Student: A proline sits midway along a strand at this site, on the THUMP domain of a probable Staphylococcus aureus tRNA sulfurtransferase.

The target is: NEITYRLSKIFGIKSISPVLKVEKTIEAMSAAAIKFAQQFEENSTFKIDVKRADKNFPMDTYELQRELGGTVLKQIENVSVNVKRPDHEIRVEVRLDAIYMYEEV

The starting minibinder is: MSLEERNLKKILSELKETIKKILKENPNIDDPNLAFKVEVLVKNEKGEDRLYRIFVTADKEGNKLIVREIEKLQ

Folding the sequences together gives this model.
Amino acid sequence: NEITYRLSKIFGIKSISPVLKVEKTIEAMSAAAIKFAQQFEENSTFKIDVKRADKNFPMDTYELQRELGGTVLKQIENVSVNVKRPDHEIRVEVRLDAIYMYEEV
Amino acid sequence: MSLEERNLKKILSELKETIKKILKENPNIDDPNLAFKVEVLVKNEKGEDRLYRIFVTADKEGNKLIVREIEKLQ
């Protein structure tokens, strides 16, 4: 988009990537995770990596990773989880104001 | 202040100035959901690149962008 393009012209910037701002519900996180995973190639591997900056969020890191990973496996054919060397890493940052999701490269 | 810190501040200043210019040129940008991740390479005194991640989000009203976090990755 235009903002990221224009910012990319600043000397010293290595990369700029958009981040999806998501409501703090499992439904919204699941929809976003599926959206990312729909772009994965057949037979690729992924992991969900959660950072809980909001320590009061009612699901812990393991629960979120299990729930979101399970949803992707259920909805997206021919993908699998690999926690050590994934082809794709979906990052989920749970912050006080919102959840921010992006693919880590 | 170190050269690394000085160079990081220069990039941050240019980032903030560029964002301000974009928003002034496009006053209809009003999206509270804008967020992006910026990675920058900053030279230290030995001329070595150090990698930083800058997390930028819209403010509550969506009419300016705020640097939320600066993380040294390497």

How do they meet?

Tutor: All structures and binding outcomes here are computed, not measured. Binder residues 35 to 41 pair with the target's backbone from Gly12 to Val19, passing that proline, Pro18. The binder's helix covers target Ile3, Leu7 and Ile10.

Student: What comes of mutating binder Leu15 to Val, Val38 to Asn and Leu51 to His?

Tutor: The mutant is predicted to be harmless, but only an improvement replaces the parent sequence. Val15 loses target Leu7, polar Asn38 loses target Ile13, and position 51 has little contact either way.

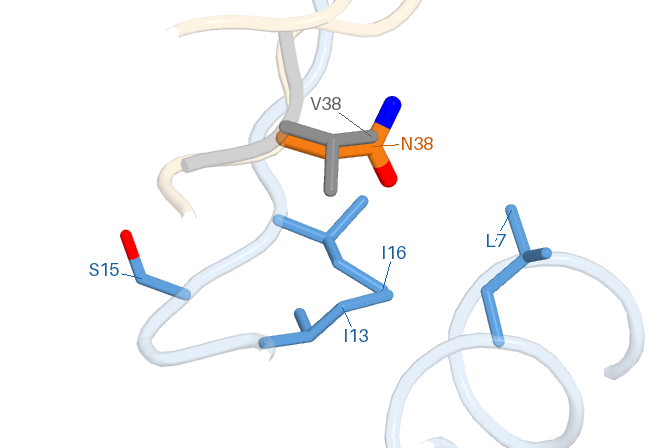
Binder Val38 (gray) to Asn (orange), with target Leu7, Ile13 and Ile16 (blue). Each close-up shows one of several predicted models, with close polar atoms joined by dashes; the text follows the consensus of the predictions, so the two can differ.

Student: And Glu14 to Asp, Ile29 to Val and Phe36 to Ala?

Tutor: Harmless, by the model. The shorter side chains give up packing against target Ile3, Leu7 and Ile10, so that patch appears forgiving.

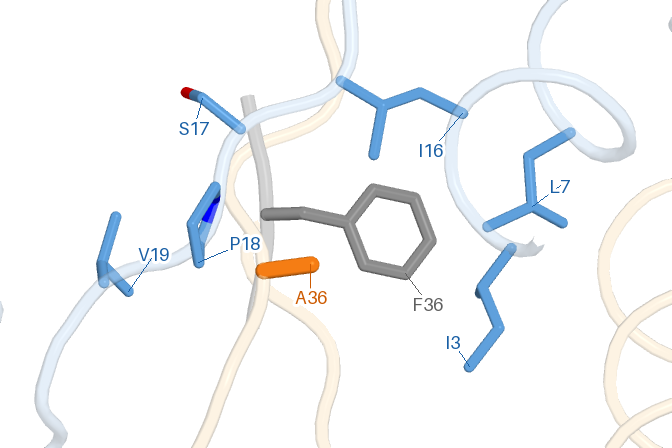
Phe36 to Ala, with target Ile3, Leu7 and Ile16.

Student: What about Ile11 to Leu, Ile19 to Trp and Glu69 to Gln?

Tutor: Predicted binding is about the same. Leu11 meets target Gly12, and Trp19 trades target Leu7 for Ile3. Neutral Gln69 loses the salt bridges to target Lys51 and Arg95 but hydrogen-bonds to the latter.

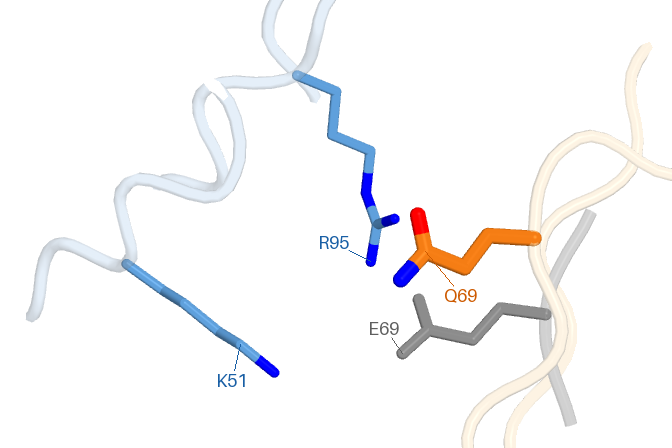
Glu69 to Gln, with target Lys51 and Arg95.

Student: Phe55 to Thr alone?

Tutor: It is predicted to be harmless. The ring's contacts with target Val19, Arg95 and Tyr100 vanish, but binder Lys37 may compensate by reaching target Val19 and Glu93.

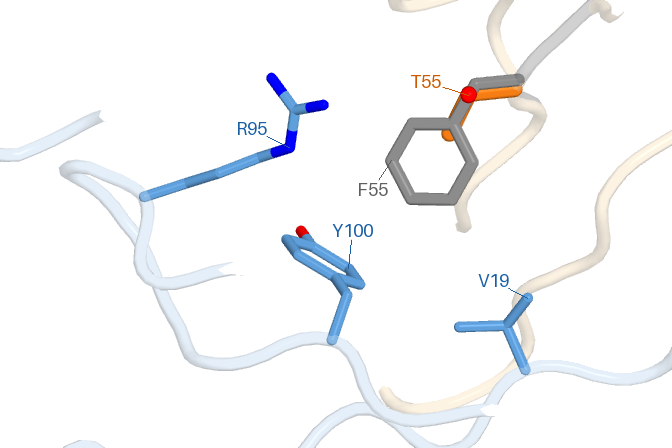
Phe55 to Thr, with target Val19, Arg95 and Tyr100.

Student: How about Asn33 to Gly, Leu41 to Pro and Glu69 to Gln?

Tutor: This mutant is less likely to bind, by the model. Gly33 only grazes target Lys21, and Gln69 again loses its salt bridges. Pro41, lacking an amide hydrogen, drops the backbone bond to target Gly12. No single mutation can be blamed.

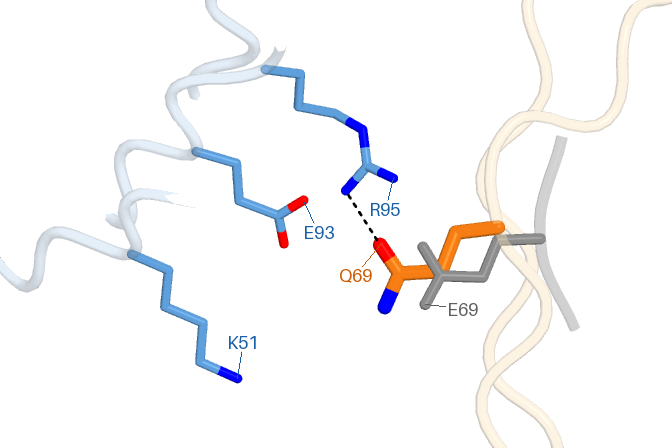
Glu69 to Gln, with target Lys51, Glu93 and Arg95.

Student: And Leu15 to Val, Ile29 to Leu and Leu41 to Pro?

Tutor: These are predicted to be harmless. Val15 loses target Ile10, and Leu29 leaves target Ile3. Pro41 rests against target Lys14 without the bond to Gly12, so that bond seems dispensable here.

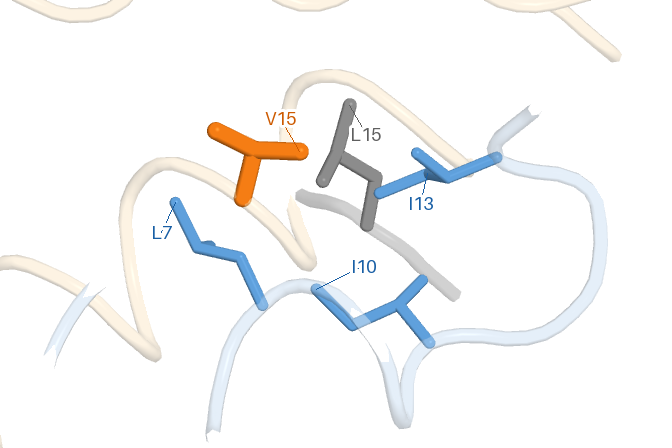
Leu15 to Val, with target Leu7, Ile10 and Ile13.

Student: What of Glu25 to Trp, Val38 to Trp and Phe55 to Thr?

Tutor: The set is predicted to be very harmful, and the binder cannot be placed reliably. Since Thr55 is tolerated alone, suspicion falls on the tryptophans. One removes a salt bridge to target Arg6, and the other may crowd target Ile13 and Ile16.

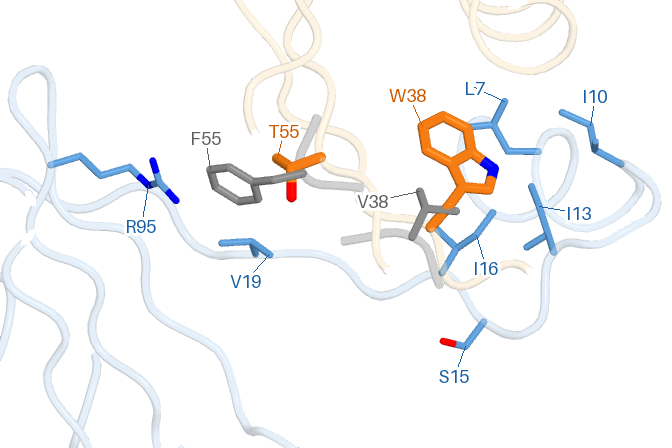
Val38 to Trp and Phe55 to Thr, overlaid on the parent's pose, with target Ile13, Ile16 and Val19.

Student: Glu14 to Lys?

Tutor: The model finds it harmless. Either side chain lies against target Ile10, which suggests that charge matters little there.

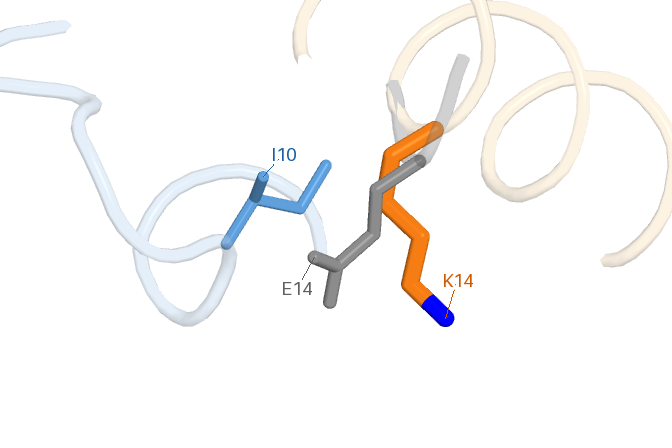
Glu14 to Lys, with target Ile10.

Student: How about Asn33 to Asp and Leu41 to Phe?

Tutor: This mutant is far more likely to bind, by the model, and becomes the parent sequence. Asp33 gains a backbone hydrogen bond to target Lys21, while Phe41 keeps leucine's contacts with target Gly12 and Lys14. The binder shifts and sheds some helix packing, but its Leu34 meets target Pro18 and its Glu39 forms a salt bridge with target Lys14. Better strand pairing may explain the gain, though neither mutation is isolated.

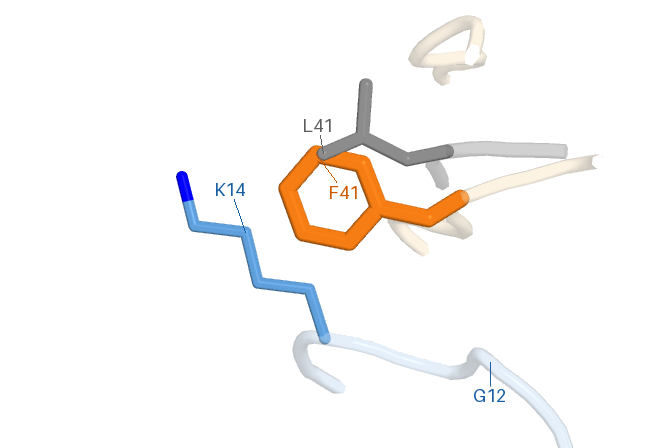
Leu41 to Phe, with the old binder overlaid on the new pose beside target Gly12 and Lys14.

Student: Ala35 to Thr?

Tutor: That is predicted to be harmful. The backbone bond to target Val19 survives, but the side chain trades target Tyr100 for Val19. The pose shifts, and binder Asp33 loses its bond to target Lys21. A branched residue may be too bulky here.

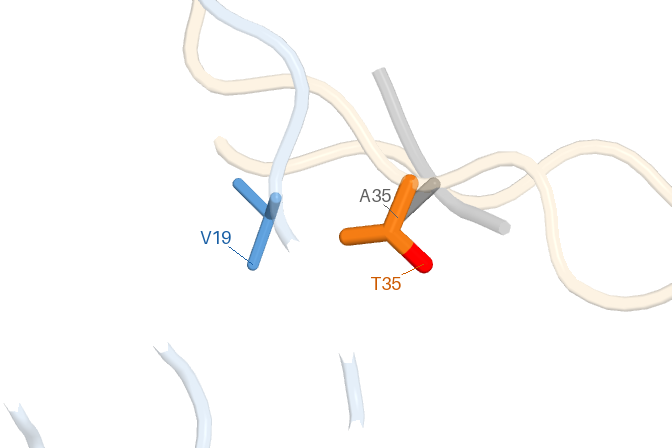
Ala35 to Thr, with the old binder overlaid on the new pose beside target Val19.

Student: And Lys37 to Ser with Arg68 to His?

Tutor: Binding becomes less likely, by the model. Ser37 keeps the backbone bond to target Ser17 but loses Tyr102, and His68 loses target Tyr100. Longer side chains may be needed to reach those rings.

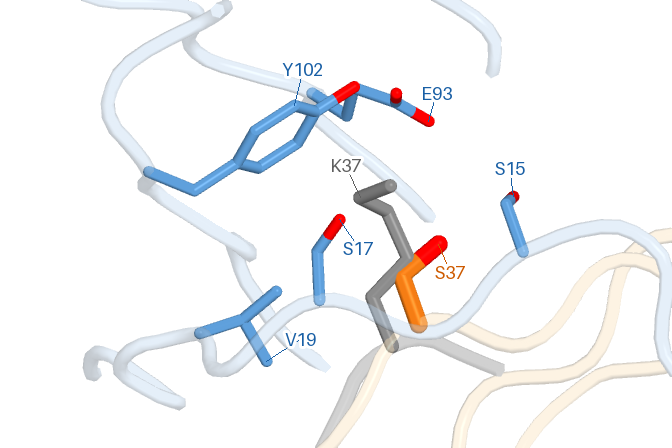
Lys37 to Ser, with target Ser17, Val19 and Tyr102.

Student: What about Thr18 to Tyr, Glu25 to Tyr and Arg68 to Lys?

Tutor: Together they are predicted to be harmful. Tyr18 merely brushes target Ile16, where threonine sits snugly, and position 25 stays out of contact. Lys68 loses packing with target Lys21 and Tyr100 yet remains near the former's positive charge, plausibly a poor trade.

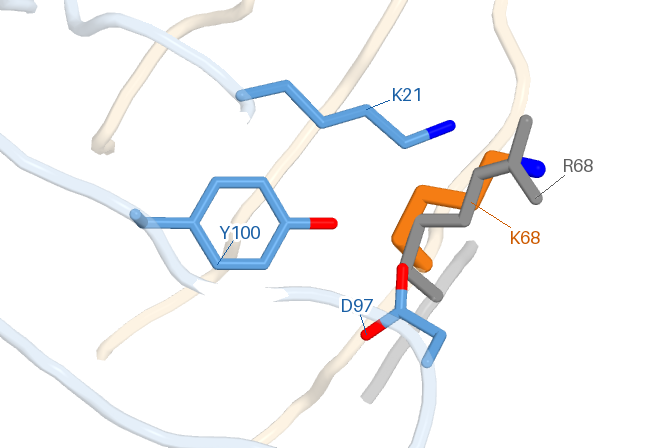
Arg68 to Lys, with target Lys21, Asp97 and Tyr100.

Student: Glu14 to Val, Leu34 to Lys and Phe36 to Tyr?

Tutor: The model rates this mutant less likely to bind. As the pose shifts, Val14 trades target Phe11 for Ile10, Lys34 mostly lets go of target Pro18, and Tyr36 adds target Ile3. New polar groups may suit this greasy patch poorly.

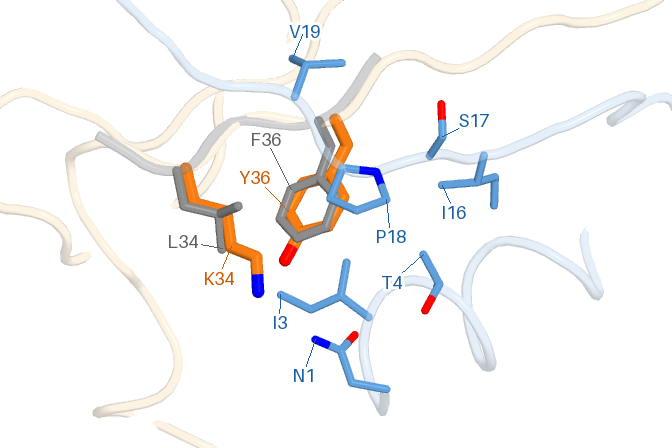
Phe36 to Tyr and Leu34 to Lys, with target Ile3, Ile16 and Pro18.

Student: Leu34 to Ile?

Tutor: It is predicted to be helpful and joins the parent sequence. Ile34 itself loses target Pro18, while binder Asn26 and Ile29 reach target Ile3, so the benefit may be indirect.

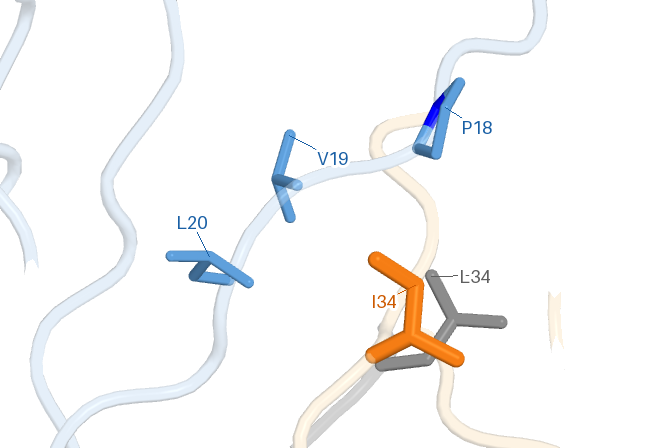
Leu34 to Ile, with target Pro18, Val19 and Leu20.

Student: How about Phe36 to Leu and Arg68 to Glu?

Tutor: That mutant is far less likely to bind, by the model. Leu36 keeps target Ile16 but loses Pro18. Glu68 escapes the repulsion from target Lys21 only to sit beside negative Asp97. Either change could be responsible.

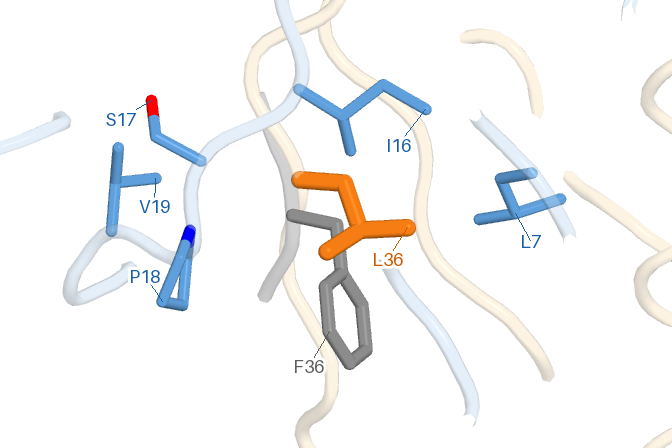
Phe36 to Leu, with target Ile16 and Pro18.

Student: And Leu15 to Ala with Thr18 to Ile?

Tutor: The pair is predicted to be harmless, so the parent sequence stays. Position 15 only skims the target either way, and Ile18 retains target Tyr5 and Ile16 while losing Ile13.

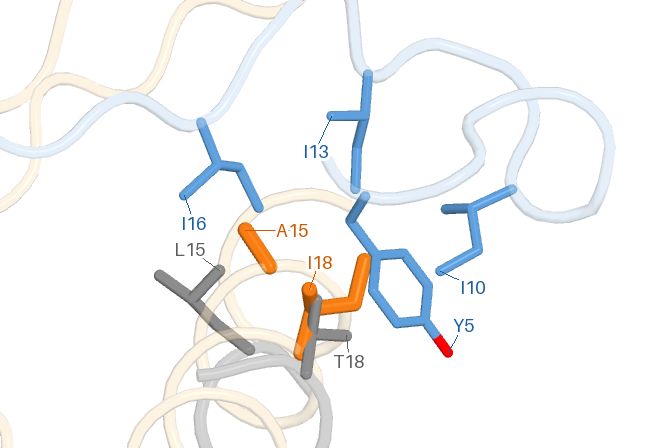
Thr18 to Ile and Leu15 to Ala, with target Tyr5, Ile13 and Ile16.

Student: How about Asp33 to Lys, Ala35 to Thr and Phe36 to Tyr?

Tutor: This mutant is predicted to be harmful. Loop position 33 makes no lasting contact in this parent or the mutant. Thr35 adds target Lys21, and Tyr36 adds target Ile3, Thr4 and Ser17, but binder Thr18 and Ile22 leave target Ile16. Thr35 is a suspect, given its effect alone.

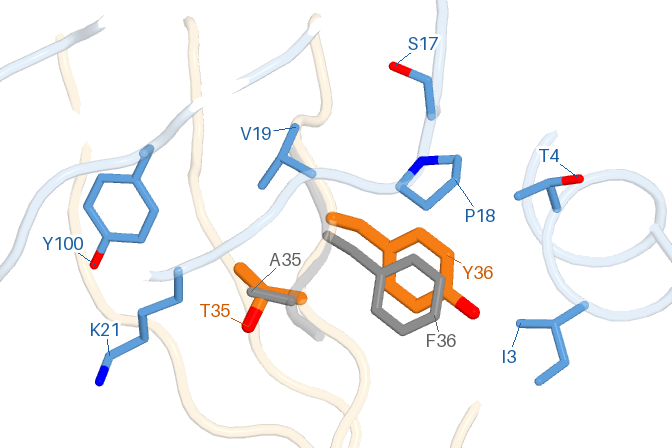
Phe36 to Tyr and Ala35 to Thr, with target Ile3, Pro18, Val19 and Lys21.

Student: What of Thr18 to Ile, Ile29 to Leu and Asp30 to Asn?

Tutor: They are predicted to be helpful and are carried forward. Ile18 moves from target Tyr5, Ile13 and Ile16 to Leu7, a suitably hydrophobic partner. Leu29 leaves target Ile3, and position 30 still makes no lasting contact. The contacts do not clearly explain the gain.

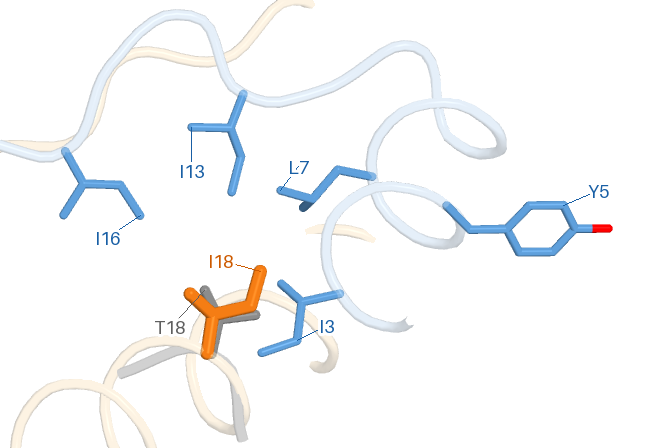
Thr18 to Ile, with target Tyr5, Leu7, Ile13 and Ile16.

Student: Which design comes out best?

Tutor: That last mutant, which is far more likely to bind than the starting design, by the model. It carries Thr18 to Ile, Ile29 to Leu, Asp30 to Asn, Asn33 to Asp, Leu34 to Ile and Leu41 to Phe.

Its sequence is: MSLEERNLKKILSELKEIIKKILKENPNLNDPDIAFKVEVFVKNEKGEDRLYRIFVTADKEGNKLIVREIEKLQ

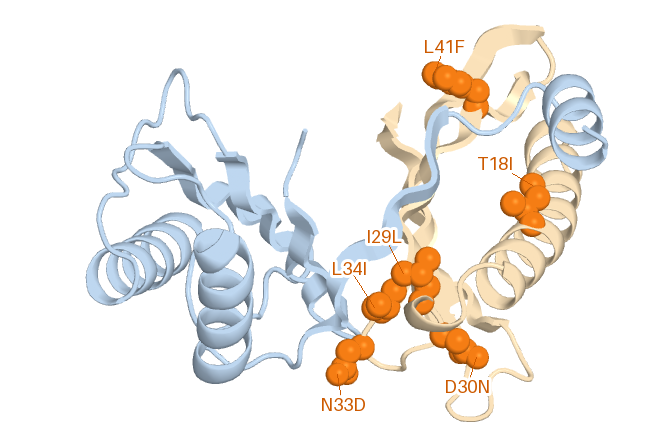
The final complex, with the target pale blue, the binder pale orange and the side chains that differ from the start as orange spheres.

Student: So what does this target want from a binder?

Tutor: The predictions favor a strand that extends the target's sheet, with binder positions 33, 35, 37, 39 and 41 hydrogen-bonding to the target's backbone from Lys21 back to Gly12. Along it they favor a small Ala35 by target Tyr100, an aromatic Phe36 on target Ile16 and Pro18, a long Lys37 reaching target Tyr102, and an acidic Glu39 beside target Lys14. Asp33 and Phe41 are favored as a pair, as is isoleucine over leucine at 34. Arg68 seems worth keeping, though it never changes alone. The binder's helix is more tolerant, and in the best design it offers hydrophobic residues at 15, 18 and 22 to target Leu7 and Ile16.

The predictions argue against threonine at 35. With less certainty, because these come with other mutations, they also disfavor tryptophan at 25 or 38, lysine at 34, serine at 37, and tyrosine or leucine at 36, even though alanine there is tolerated in the starting design.